# A nanobody against a head decoration protein

A methionine, the only one in the site, lay on a strand of the target, a head decoration protein from Enterobacteriaceae. Around it were a valine, an asparagine, several acidic side chains and loops rich in alanine and glycine. The binder was a 113-residue nanobody.

Target sequence: MPTPYTQLLSGTQELVSTLACFASAGEIKARTPLMQNGAGLMVEWDGTPGKAVYLTISDINTATKNRAQVYKCGVFNIDEINWPDTADTFEKKVSAFVGSGISVQPLGQ

Starting nanobody: EVQLVESGGGVVQPGGSLRLSCVASRITSSHYAMAWYRQTPGNQRDWLATITGYGRLHYADSVKGRFTVSRDNAKNTVYLQMNSLRPEDTALYYCRDLYDDYWGQGTLVTVSS

Numbering ran sequentially along each chain, without an antibody scheme. All structures and binding outcomes here are computational predictions, not measurements, and confirming them would take experiments.

At the start, the binder's framework residues Y37 and W47, with T50 of CDR2, met the target loop around A25. Further along CDR2, Y54 lay against target D46, P84 and T86, and R56 paired with target E44. CDR3 contributed L98, Y99 and D101, which reached target A25, M35 and N37, respectively, among other residues. Each variant carried one binder mutation and was compared with the incumbent, the best design up to that point.

## L98V

L98V ranked far lower than the starting design. In CDR3, leucine had packed against target A25 while its backbone hydrogen-bonded to target N37. With valine, no reliable complex could be modelled. Its shorter side chain, branched close to the backbone, may have fitted poorly, but there were no contacts to check this against.

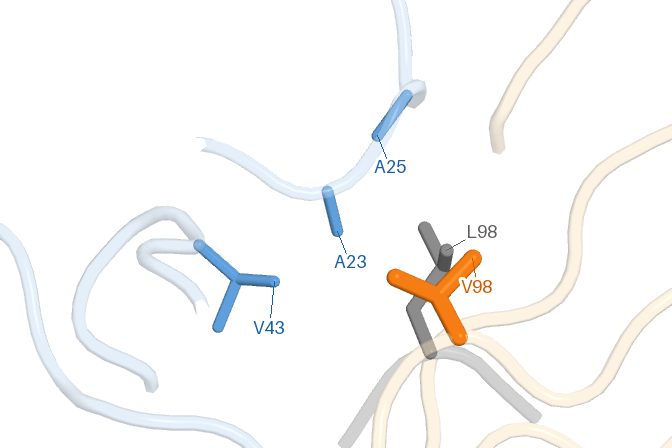
L98V near target A23, A25 and V43, with the old side chain in gray, the new one in orange and target residues in blue. The close-ups each come from a single predicted structure, whose polar contacts are dashed; the discussion ignores those that don't recur across predictions.

## Y54W

Y54W left the ranking essentially unchanged and was not kept. The CDR2 tyrosine had hydrogen-bonded to the backbone of target D46 and G47 and rested on D46, P84 and T86. Tryptophan kept the D46 bond and packed against D46, G47 and T86. Either aromatic seemed able to cover this loop surface.

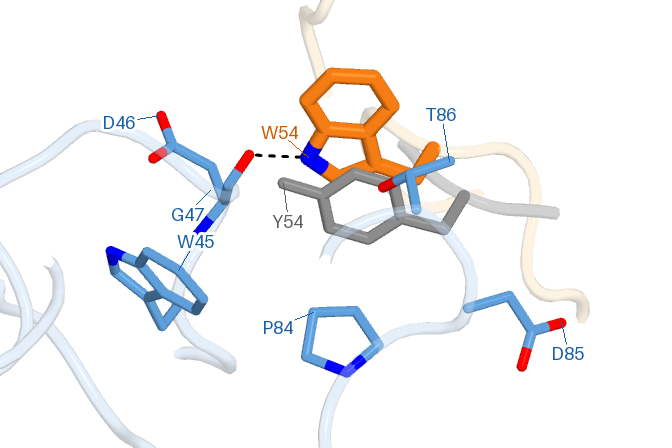
Y54W beside target W45, D46, G47, P84, D85 and T86.

## R56T

With R56T, the modelled interaction stayed about as strong, and the incumbent stood. Arginine in CDR2 had formed a salt bridge with target E44 and a hydrogen bond to N82, whereas the short threonine made no lasting contact. Those polar links apparently added little here, perhaps because water competes well for exposed charges.

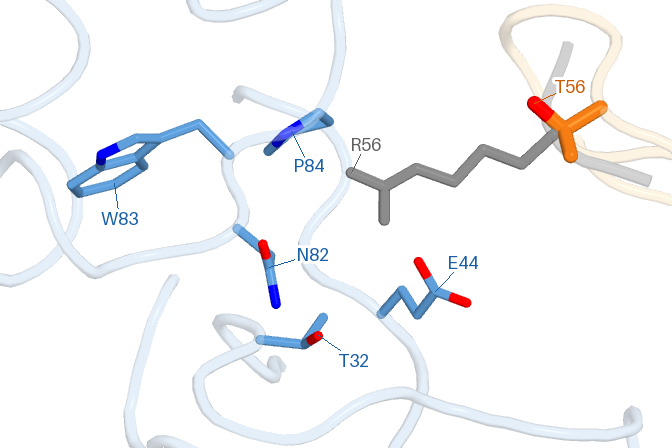
R56T with target T32, E44, N82, W83 and P84.

## L98M

L98M was a much poorer predicted binder. Leucine's contacts with target A25 and N37 gave way to an uncertain placement of the nanobody. Methionine is hydrophobic and similar in size, but unbranched and more flexible, which suggested that leucine's shape mattered.

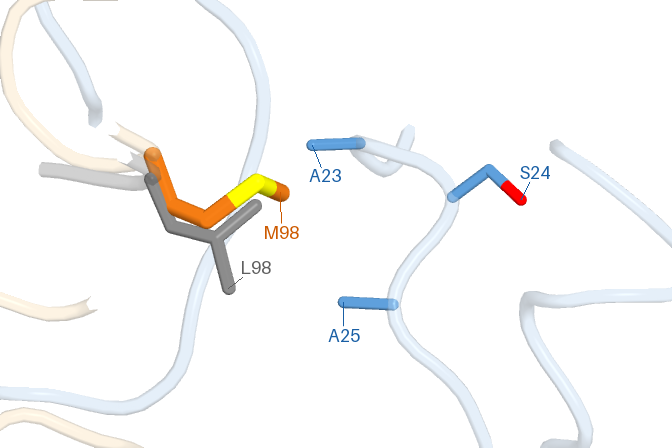
L98M next to target A23, S24 and A25.

## G53L

G53L ranked higher and became the incumbent. Neither glycine nor leucine made steady contact with the target from this CDR2 position. Elsewhere, binder Y99 gained a hydrogen bond to the backbone of target E44, and binder Y54 came away from target P84. Replacing a flexible glycine may have restrained the loop and adjusted how the nanobody sat.

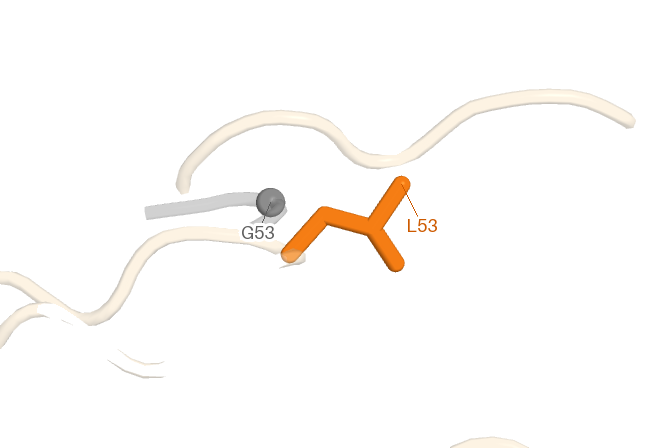
G53L, with the old binder laid onto the new pose and no target residue close enough to be drawn.

## L98Q

The modelled interaction got much weaker with L98Q. In the incumbent, leucine lay against both A25 and V43 of the target and retained its backbone bond to N37. The glutamine variant could not be placed with confidence. A polar amide would plausibly be a poor substitute against these nonpolar side chains.

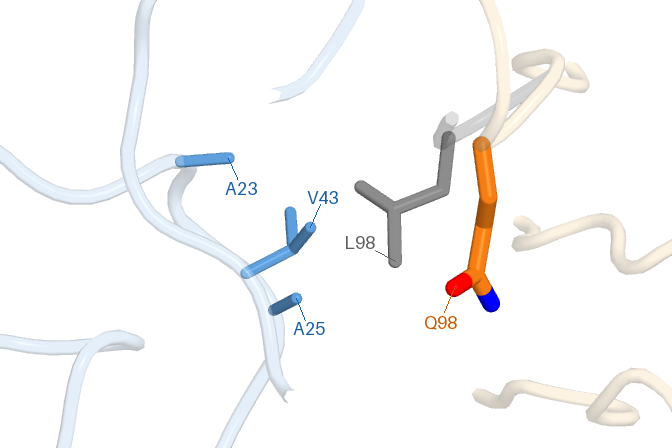
L98Q laid onto the earlier design's pose, near target A23, A25 and V43.

## D100W

D100W ranked lower and was dropped. The CDR3 aspartate had only grazed target G38, and tryptophan did little more, brushing G38 and A39. Its neighbour Y99, however, lost its packing on target V43 and D46 and its bond to the E44 backbone. Binder Y32, in CDR1, picked up contacts with target M35, V43 and the E44 backbone. The bulky ring probably disturbed CDR3 more than Y32 could make up for.

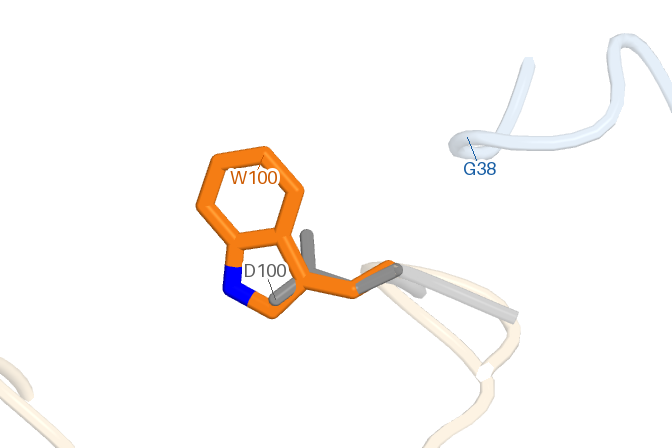
D100W beside target G38.

## T52Y

T52Y was a far better predicted binder and took over as the incumbent, with L53 retained. Threonine in CDR2 had made no steady target contact, and tyrosine only skimmed target E44. Binder D101 even lost its hydrogen bond to target N37. These contacts did not explain so large a gain, though the ring may have supported the conformation of CDR2.

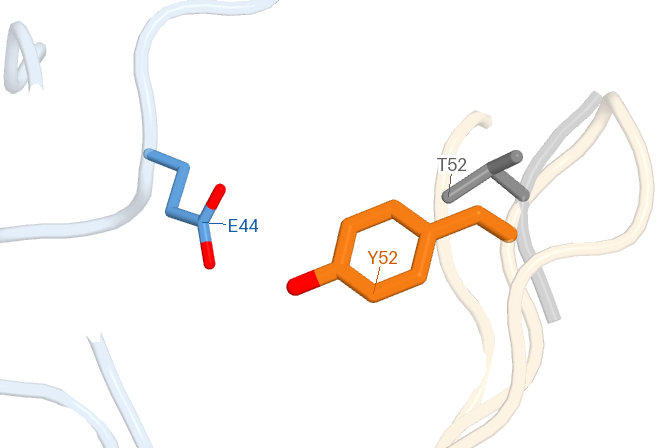
T52Y near target E44.

## R56L

R56L weakened the modelled interaction and was set aside. The salt bridge to target E44 disappeared, and leucine found no lasting contact in its place. Threonine had given up the same bridge at no evident cost, so that loss alone was an incomplete explanation. A nonpolar side chain may have suited these acidic surroundings less well, or arginine may have mattered more once CDR2 had changed.

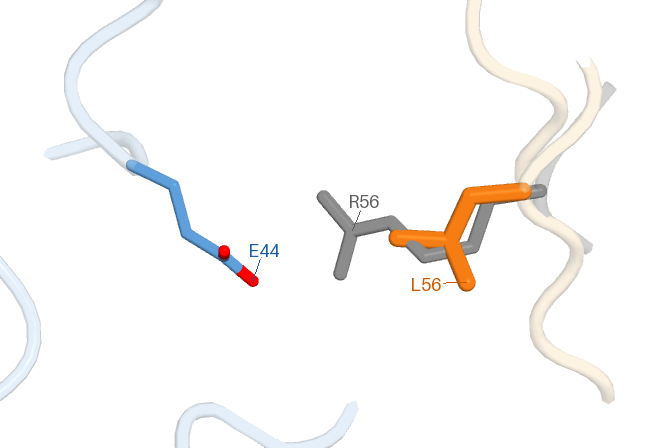
R56L opposite target E44.

## Y99F

Y99F ranked far below the incumbent. Phenylalanine preserved this CDR3 residue's packing against target M35, V43, E44 and D46, along with its main-chain bond to G38. Only the hydrogen bond to the E44 backbone went missing. Since the mutation removed just a hydroxyl, that group appeared to be an important anchor.

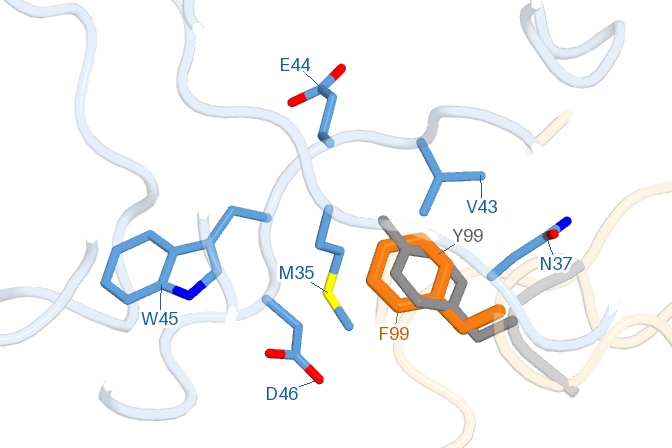
Y99F among target M35, N37, V43, E44, W45 and D46.

## D100E

D100E ranked about level with the incumbent, which stayed in place. Like aspartate, glutamate made only glancing contact with target G38. A slightly longer side chain of the same charge seemed easy to accommodate at this edge of the interface.

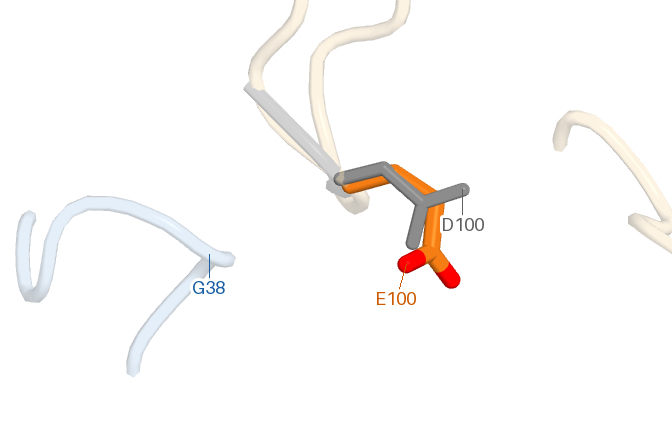
D100E beside target G38.

## L98G

L98G made the nanobody a much poorer predicted binder, with no dependable model of the complex. Glycine removed the side chain that had lain against target A25 and V43, and would also have loosened the backbone that bonded to N37. Together with valine, methionine and glutamine, it pointed to a need for leucine's particular size and shape.

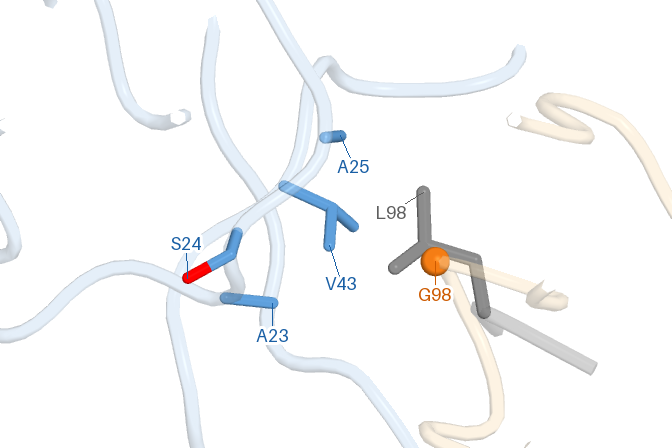
L98G near target A23, S24, A25 and V43.

## H58Q

The modelled interaction got stronger with H58Q, which joined Y52 and L53 in the new incumbent. Histidine in CDR2 had only lightly touched target A25 and E27, whereas glutamine hydrogen-bonded to the E27 backbone. Binder D101 also regained its bond to target N37, while binder W47 left target S24 and binder T50 lost its bond to the A25 backbone. The flexible amide probably reached the loop's main chain more readily than the histidine ring had.

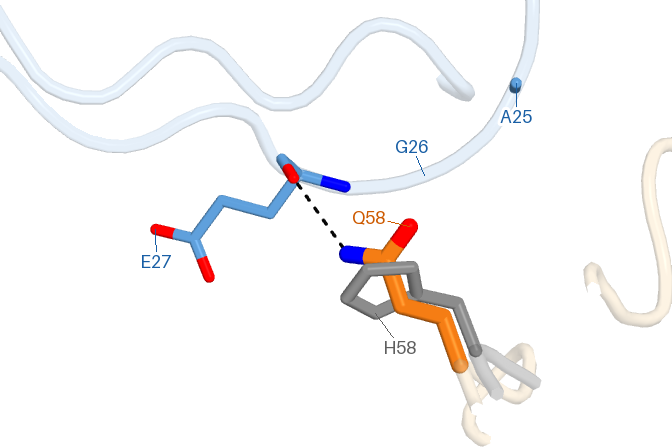
H58Q alongside target A25, G26 and E27.

## D101I

D101I ranked much lower. The CDR3 aspartate had hydrogen-bonded to target N37 and packed against N37, G38 and A39. Isoleucine kept G38 and A39 but lost N37 altogether, and binder Y99 no longer packed on target E44. New links from binder Y32, T50 and Y52 to target T86, A25 and E44, respectively, did not compensate. T52Y had ranked well without the N37 hydrogen bond, so aspartate's overall polarity and fit probably mattered beyond that bond.

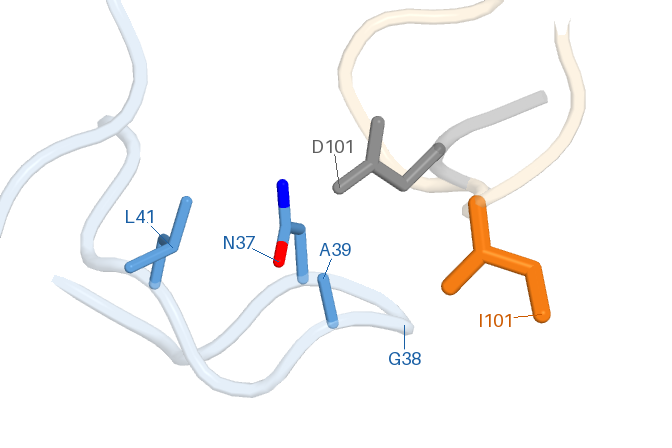
D101I with target N37, G38, A39 and L41.

## Y99L

Y99L was a poorer predicted binder than the incumbent. Leucine still lay against target M35, V43 and D46 and held the main-chain bond to G38, but both the packing and the hydrogen bond at E44 were gone. Binder D101 also lost its bond to target N37. The missing hydroxyl was again a likely cause, although the contacts did not show why leucine cost less than phenylalanine.

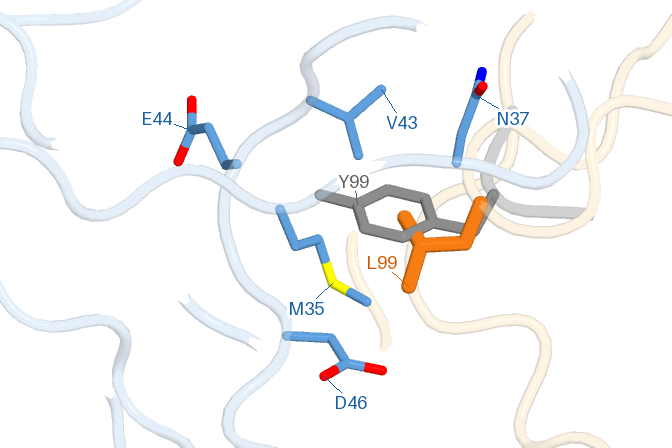
Y99L among target M35, N37, V43, E44 and D46.

## Y99W

With Y99W, the modelled interaction became far weaker, and the incumbent remained. Tryptophan retained target M35, D46 and the G38 bond but lost V43 and all contact with E44. Binder Y32, L98 and D101 also came away from target D46, V43 and G38, respectively. The larger ring apparently unsettled its neighbours without replacing tyrosine's hydrogen bond.

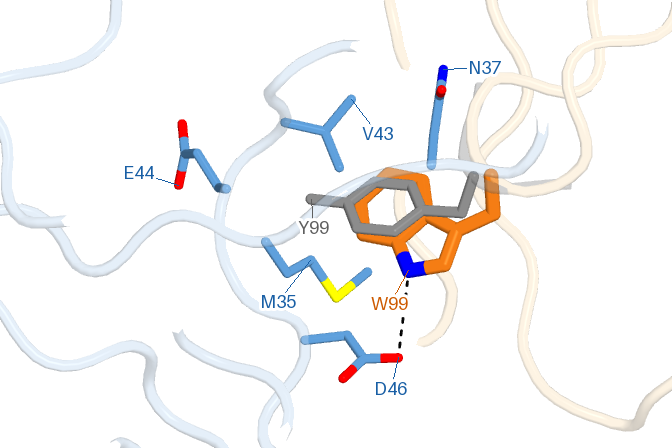
Y99W among target M35, N37, V43, E44 and D46.

## The final design and the target's preferences

The best design combined T52Y, G53L and H58Q, all in CDR2. It ranked far higher than the start, and its interface was modelled with confidence.

Final nanobody: EVQLVESGGGVVQPGGSLRLSCVASRITSSHYAMAWYRQTPGNQRDWLATIYLYGRLQYADSVKGRFTVSRDNAKNTVYLQMNSLRPEDTALYYCRDLYDDYWGQGTLVTVSS

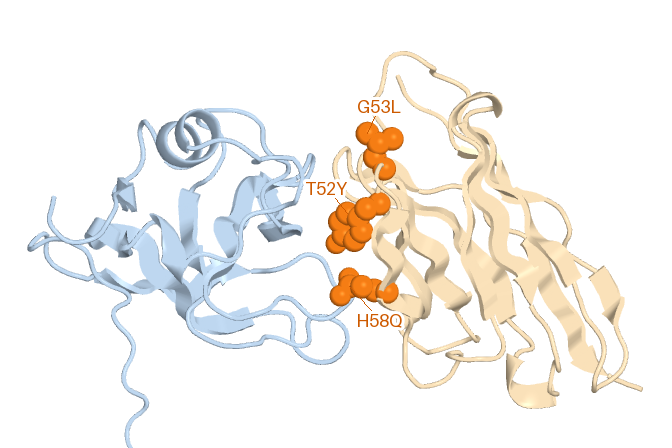
The whole final complex, with the target in pale blue, the binder in pale orange and the side chains that differ from the start as orange spheres.

The predictions favored a closely fitted CDR3 as the core of the interface. Binder position 98 called for leucine against target A25 and V43. Position 99 called for tyrosine, its ring over target M35 and V43 and its hydroxyl within reach of the E44 backbone. At 101, aspartate beside target N37 was much preferred to isoleucine.

In CDR2, the models favored glutamine at 58 for bonding to the target's E27 backbone, and tyrosine at 52 and leucine at 53, whose benefits were probably indirect. Position 54 accepted either aromatic tested. Arginine stayed at 56, opposite target E44, although threonine had been tolerated in the starting design. Binder Y32, Y37 and W47 completed the interface at target D46, S24 and A25–G26, respectively, but were never varied.

The changes to avoid, according to the predictions, were any of the tested replacements for binder L98 or Y99, even conservative ones, hydrophobic substitutes such as leucine at 56 or isoleucine at 101, and a bulky ring at 100, where either acidic residue served.